Nanobody variants against a Leptospiraceae STAS domain protein

We start with a nanobody that sits against a mostly helical face of its target, a STAS domain-containing protein from Leptospiraceae. The structures and outcomes here are computed rather than measured, so take every effect on binding as a prediction.

The target sequence is: MEIKDLDYNIQYDEATKTVKFTGSIRLQNLPAYEPIKLFLRDVAKLCQGALLTMDFRELQFVNSSGITTLSMFIIDSRKSATYQIKIKGSLNVSWQSKSLSNFKKLWDQVVLEIS

The starting nanobody is: QVQLVESGGGLVQPGGSLRLSCAASGFTFNEDYDALMGWFRQAPGQGLEAVAAILLSERFTYYADSVKGRFTISRDNSKNTLYLQMNSLRAEDTAVYYCAALIQDLRRNFYADLYWGQGTLVTVSS

This is the structural model for those sequences.
């Protein structure tokens, strides 16, 4: 499963149950993020009873609507609690040192791996 | 410094209503900031549950299935305050209710921290 755009890519690998985000996501508003929301919902269905890895290490930028979309995904995932989430992040990407820790505050069972 | 202060909790009978308030300081509900703000609750011996959320910059609301049609989230920008109107209360709504804000400074285009209030207790009991 993949969303491919000129400025970013979001790809799910079933073998590793990993969603990898690359590039820069600057969609205009929340309705523009609907395809990404639906993509993550479909990935979550494939990860039932398993560990979903969300790899942000190559996501250089994401805007406020994007953070809202990701935050709501964590909130929805906590509500169902039918899979676990691991987040991979990079200390070298400025938005990540603060924003990724917020996902663990939304759901304390989220595992953070920031390097 | 961002602070969120909840008020309006208390004891109420089943079928009753309460209105929770969350007074925000340290940022303003204006065009310089975007915030995903909302209410979470924790019943005794239970995990934290998202109840309702609102985005300040555009039309977006979220409600947990358990509260849809009974609870209404709203805000008053002039008072820098978030509200939760809780109607048709049930015993299972008994919890400590926390206001939360994920605040983004749009001038810097960086993501700020998630802030929590101290909580306000709602008890629904006959």
């Amino acid at each position: 499963m993949e969303i491919k755009d000129l400025d970013y890519n979001i790809q799910y690998d079933e073998a590793t149950k990993t969603v990898k985000f690359t590039g820069s996501i600057r969609l205009q508003n929340l309705p523009a993020y609907e395809p990404i929301k639906l993509f993550l919902r479909d990935v979550a269905k494939l990860c039932q009873g398993a560990l979903l890895t969300m790899d942000f290490r190559e996501l250089q930028f994401v805007n406020s609507s994007g953070i809202t979309t990701l935050s709501m995904f964590i909130i929805d995932s906590r509500k169902s609690a039918t899979y676990q989430i691991k987040i991979k992040g990079s200390l070298n990407v400025s938005w990540q040192s603060k924003s990724l820790s917020n996902f663990k505050k939304l759901w304390d069972q989220v595992v953070l791996e920031i390097s | 410094q961002v602070q969120l202060v909840e008020s309006g909790g208390g004891l109420v009978q089943p079928g009753g209503s309460l209105r929770l308030s969350c007074a925000a300081s340290g940022f303003t509900f204006n065009e310089d900031y975007d915030a995903l703000m909302g209410w979470f609750r924790q019943a005794p011996g239970q995990g934290l549950e998202a109840v309702a959320a609102i985005l300040l910059s555009e039309r977006f609301t979220y409600y947990a299935d358990s509260v849809k049609g009974r609870f209404t989230i709203s805000r008053d920008n002039s008072k820098n305050t978030l509200y939760l109107q809780m109607n048709s209360l049930r015993a299972e709504d008994t919890a400590v209710y926390y206001c939360a804000a994920l605040i983004q400074d749009l001038r810097r285009n960086f993501y700020a921290d998630l802030y929590w209030g101290q909580g306000t207790l709602v008890t629904v009991s006959s």

Numbering runs sequentially along each chain, not by an antibody scheme. From CDR1, Leu36 rests on target Thr68 and Met72, while CDR2 gathers around target Leu30 and Met72. CDR3 stretches from target Phe61 and Ser64 to the helix carrying Asn102, and the framework meets target Ile75 and Arg78. Every change is made in the nanobody, on the best design so far.

We begin with Leu102→Arg + Leu114→Ile, which comes out far behind in the prediction. Both CDR3 leucines lie against target Asn102, and Leu114 also reaches target Lys105 and Leu106. The candidate cannot be placed reliably. Burying arginine's charge may be costly, but we cannot separate the two changes.

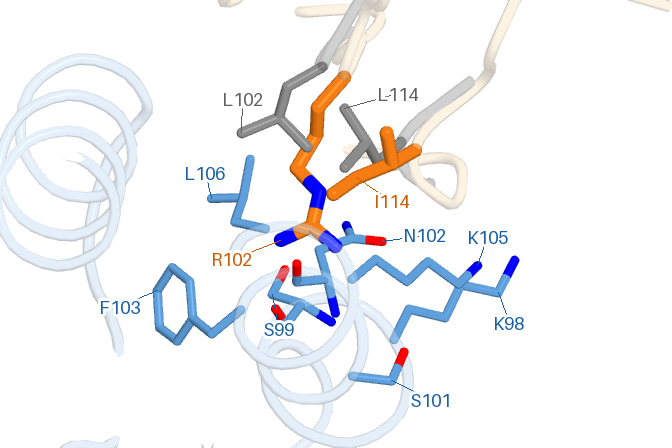
Leu102→Arg + Leu114→Ile near target Asn102, Lys105 and Leu106, with old side chains gray, new ones orange and target residues blue. Throughout, dashed lines are the polar contacts of just the one model drawn; some don't hold up in repeat predictions, and the text doesn't count them.

Leu106→Phe + Leu114→Val also falls far behind the start. The nanobody's Leu106 only grazes target Ser64, whereas its Leu114 is well engaged. No dependable arrangement emerges, leaving open whether the larger ring or the shorter, branched valine is responsible.

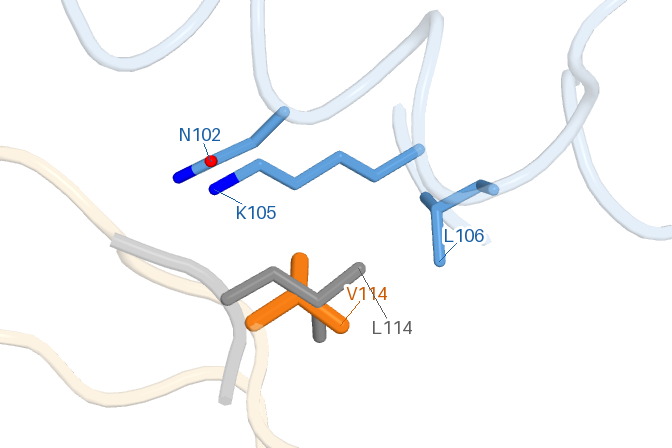
Leu114→Val beside target Asn102, Lys105 and Leu106.

With Glu58→Leu, in CDR2, the candidate lands far behind. The glutamate lies against target Asn29 and Leu30 and hydrogen-bonds to the latter's backbone. Leucine's side chain cannot make that bond, which may be why the nanobody's position becomes uncertain.

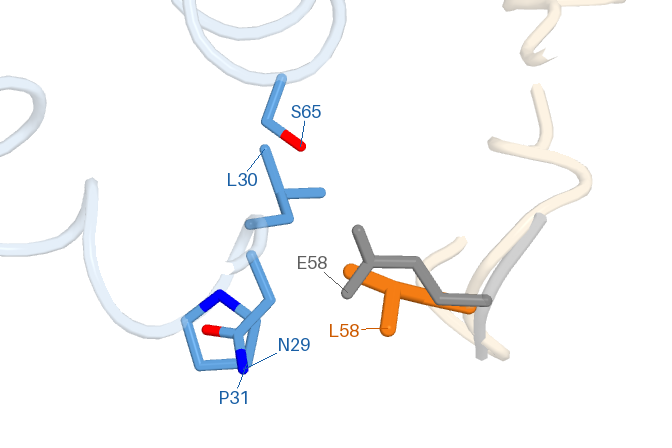
Glu58→Leu beside target Asn29, Leu30 and Ser65.

Leu114→Ser comes out ahead in the prediction, and we carry it forward. Leucine offered packing and a backbone hydrogen bond to target Asn102; serine hydrogen-bonds to that residue without the packing. Nanobody Leu102 and Ala112 lose their contacts with that asparagine, but Phe40, Leu48 and Tyr62 gain contacts with target Leu106, Lys105 and Ile75, respectively. A small polar residue may let the framework settle closer.

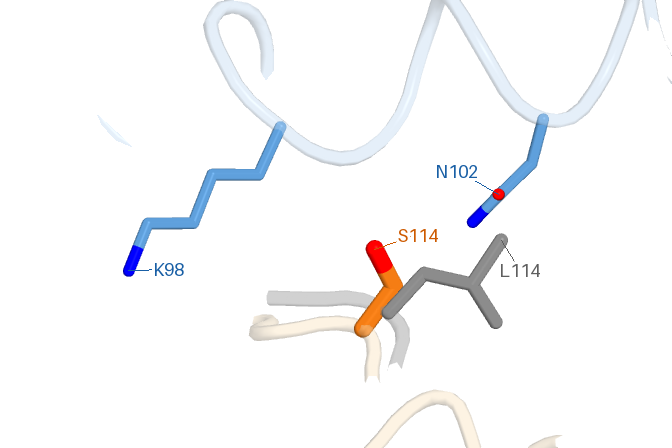
Leu114→Ser with target Lys98 and Asn102.

On that background, Leu102→Met + Phe110→Gly moves ahead, and both changes stay. Leu102 by now touches target Ile67, and flexible methionine keeps that contact while reaching target Ser99. Position 110 only brushes target Phe61, before and after. The added packing is a plausible explanation, though neither change is tested alone.

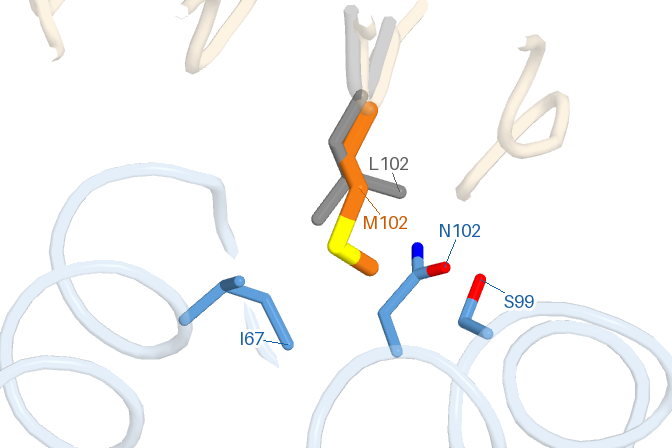
Leu102→Met among target Ile67, Ser99 and Asn102.

Gln104→Ile comes out far behind the best design so far. This CDR3 glutamine rests on target Asn63 and hydrogen-bonds to both the backbone and side chain of target Ser64. Isoleucine merely touches the serine, and the nanobody shifts, its framework trading target Lys105 and Leu106 for Ile75 and Arg78. Those hydrogen bonds seem to help set its orientation.

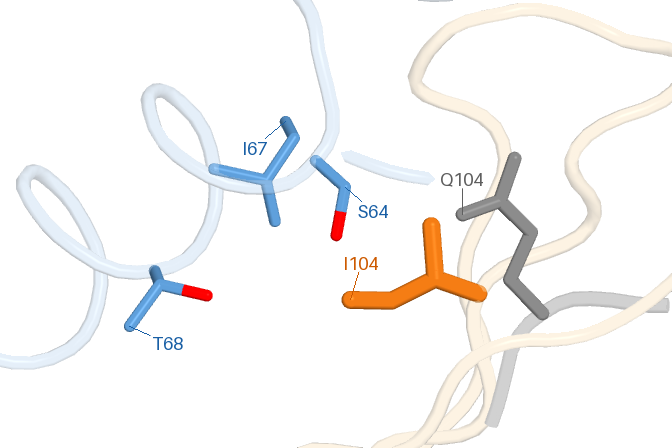
Gln104→Ile near target Ser64, Ile67 and Thr68.

In CDR1, the prediction puts Leu36→His far behind. Leucine lies against target Thr68, and with histidine there is no trustworthy placement. A rigid, polar ring probably fits this spot on the helix less well than an aliphatic chain.

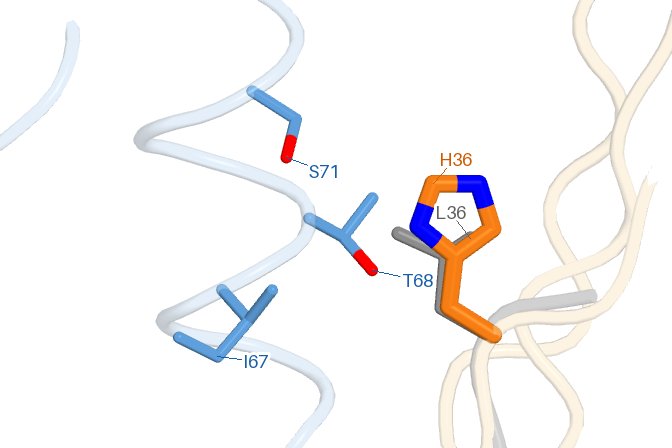
Leu36→His facing target Ile67, Thr68 and Ser71.

Asp34→Leu + Leu36→Arg likewise ends far behind. It removes a charge beside target Ser64 and introduces one beside target Thr68, and the complex becomes poorly defined. That fits a preference for leucine at 36, although either change could be the cause.

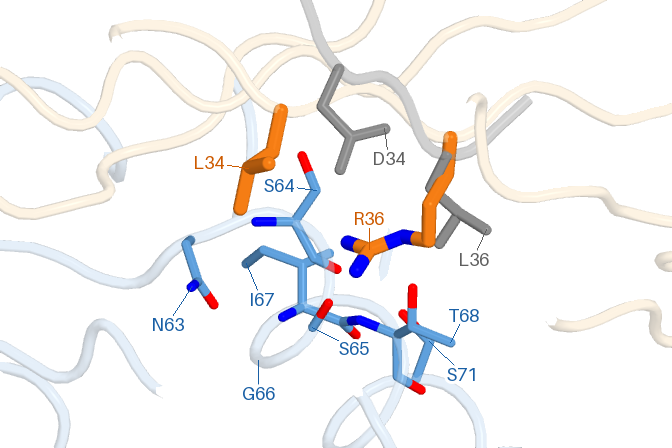
Asp34→Leu + Leu36→Arg near target Ser64, Thr68 and Ser71.

Tyr111→Leu comes out about level, so we keep tyrosine. Although well packed in the starting design, this CDR3 ring now only skims target Phe61. Leucine finds target Ser94 instead, with no clear predicted benefit, suggesting that little now depends on the ring.

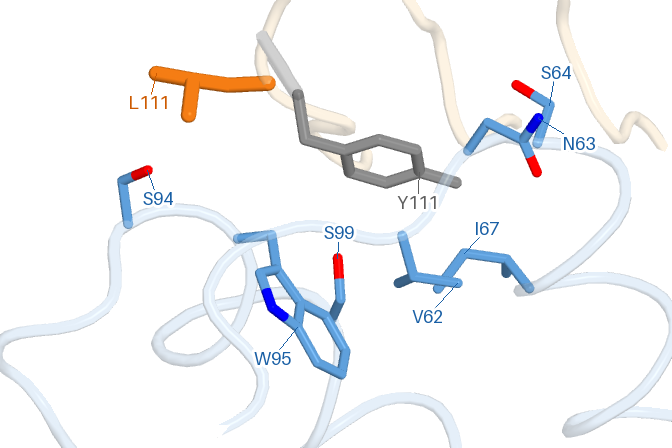
Tyr111→Leu with target Ser64, Ser94 and Trp95.

Asp34→Asn, alone, drops far behind in the prediction. The aspartate sits against target Ser64, and its nearly same-sized neutral counterpart leaves the nanobody without a convincing position. The negative charge may matter, but the contact itself does not explain so large an effect.

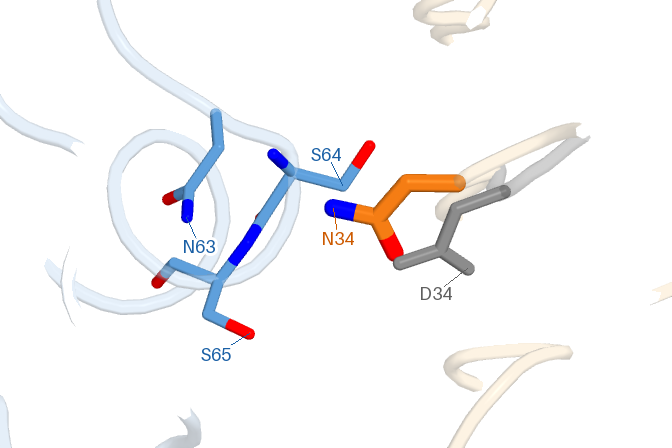
Asp34→Asn beside target Asn63, Ser64 and Ser65.

Back in CDR2, Glu58→Ser trails by a wide margin. Glutamate now hydrogen-bonds to target Ser65 as well as the backbone of target Leu30. Serine, like leucine earlier, gives no reliable arrangement. One is polar but short and the other nonpolar, so this position appears to need both reach and hydrogen bonding.

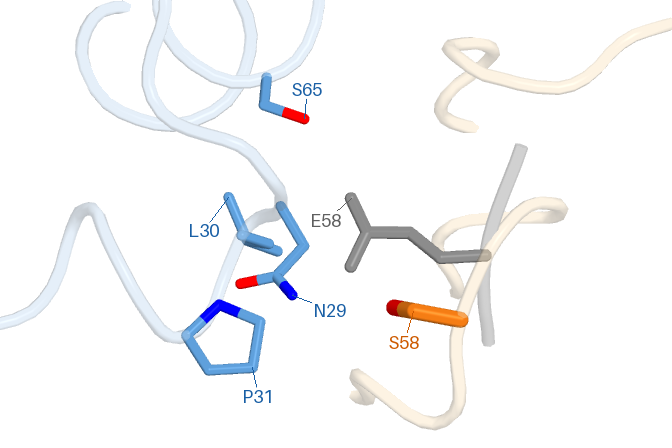
Glu58→Ser near target Asn29, Leu30 and Ser65.

Gly110→Glu + Ser114→Lys comes out far behind. The serine's hydrogen bond to target Asn102 is the main contact at stake, and the new contacts are too uncertain to read. Lysine might crowd that helix or repel target Lys98 and Lys105, while replacing glycine could strain CDR3.

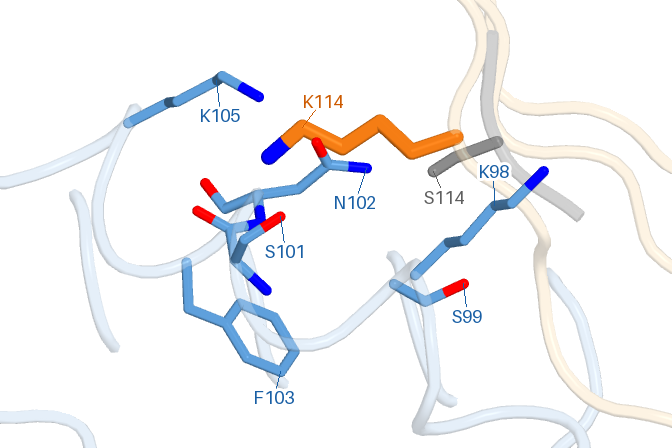
Ser114→Lys among target Lys98, Asn102 and Lys105.

For Leu55→Asn + Asn109→Gly, the prediction is again far behind. Leu55 in CDR2 nestles against target Leu30 and Ser64, and Asn109 in CDR3 hydrogen-bonds to target Arg26. The candidate has no secure placement, and giving up either the hydrophobic packing or the hydrogen bond could account for that.

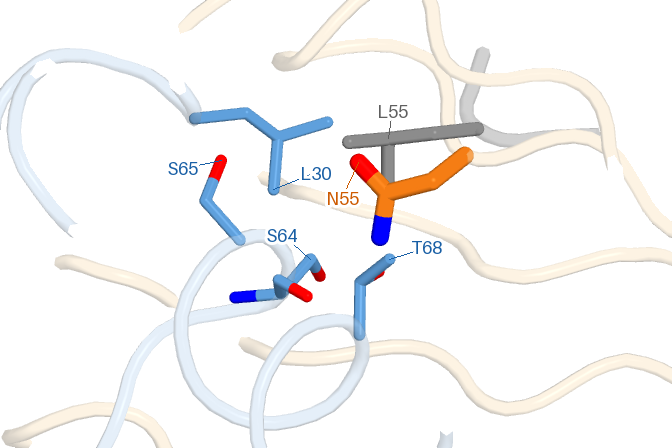
Leu55→Asn beside target Leu30, Ser64 and Thr68.

Asp113→Tyr comes out behind, though less severely. Aspartate forms a salt bridge with target Lys98, while tyrosine finds no lasting partner. Nanobody Gln104 gains a hydrogen bond to the backbone of target Val62, and Ala112 meets target Trp95, but these apparently do not make up for the charge pair.

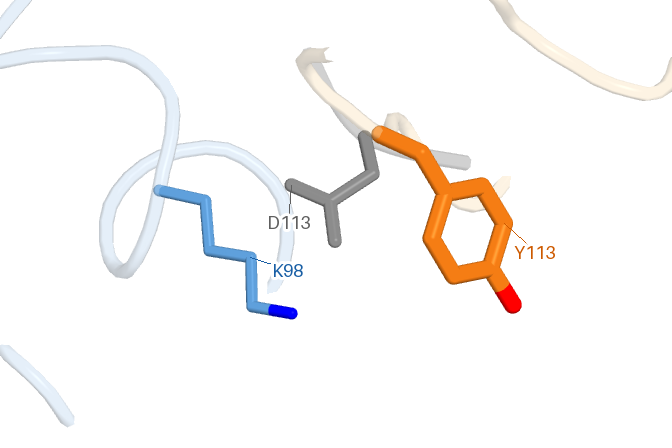
Asp113→Tyr beside target Lys98.

Phe60→Ile + Asp113→Glu falls far behind. The CDR2 ring spans target Leu30, Thr68 and Met72, a patch isoleucine may be too small to cover. Glutamate keeps the charge facing target Lys98 but lengthens its reach. Without a dependable structure or either change alone, we cannot divide the blame.

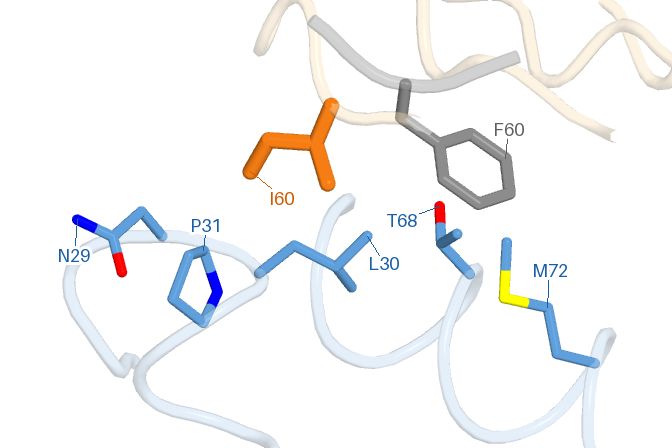
Phe60→Ile among target Leu30, Thr68 and Met72.

Ala112→His comes out ahead in the prediction and is kept. This CDR3 alanine has no consistent contact, whereas histidine lies against target Ser64, Ile67 and Trp95. Its ring probably fills space that a methyl group cannot, with a character suited to both polar and aromatic neighbours.

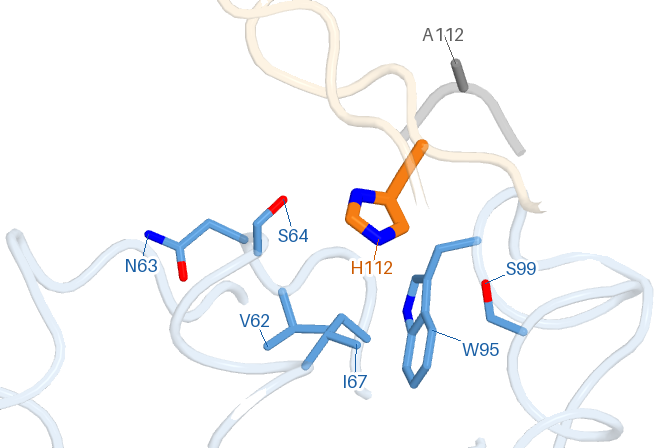
Ala112→His among target Ser64, Ile67 and Trp95.

The best design overall therefore carries Leu102→Met + Phe110→Gly + Ala112→His + Leu114→Ser. It comes out far ahead of the start, with a confidently predicted interface.

Its sequence is: QVQLVESGGGLVQPGGSLRLSCAASGFTFNEDYDALMGWFRQAPGQGLEAVAAILLSERFTYYADSVKGRFTISRDNSKNTLYLQMNSLRAEDTAVYYCAAMIQDLRRNGYHDSYWGQGTLVTVSS

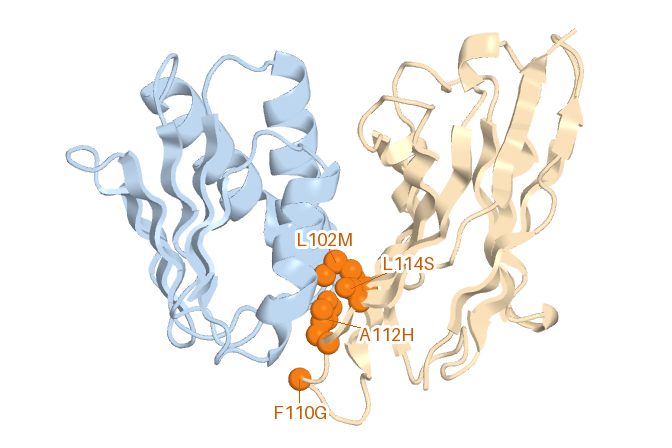
The whole final complex, with the target pale blue, the nanobody pale orange and side chains that differ from the start as orange spheres.

So what does this target want? Around target Leu30, Thr68 and Met72, the predictions favor hydrophobic cover from nanobody Leu36, Leu55 and Phe60. Beside that patch they favor particular polar groups: Glu58 reaching target Ser65 and the Leu30 backbone, and Gln104 and Asp34 at target Ser64.

In CDR3, they favor a ring at 112 against target Ile67 and Trp95, aspartate at 113 for target Lys98, and a small hydrogen-bonding residue at 114 for target Asn102. Methionine at 102 and glycine at 110 are supported as a pair. The framework also takes part, with Asp65 pairing with target Lys79, and Phe40, Leu48 and Trp116 covering target Lys105 and Leu106.

The predictions argue against replacing the hydrogen-bonding side chains at 58 or 104 with hydrophobic ones, removing the acids at 34, 58 or 113, or putting a bulky polar residue at 36.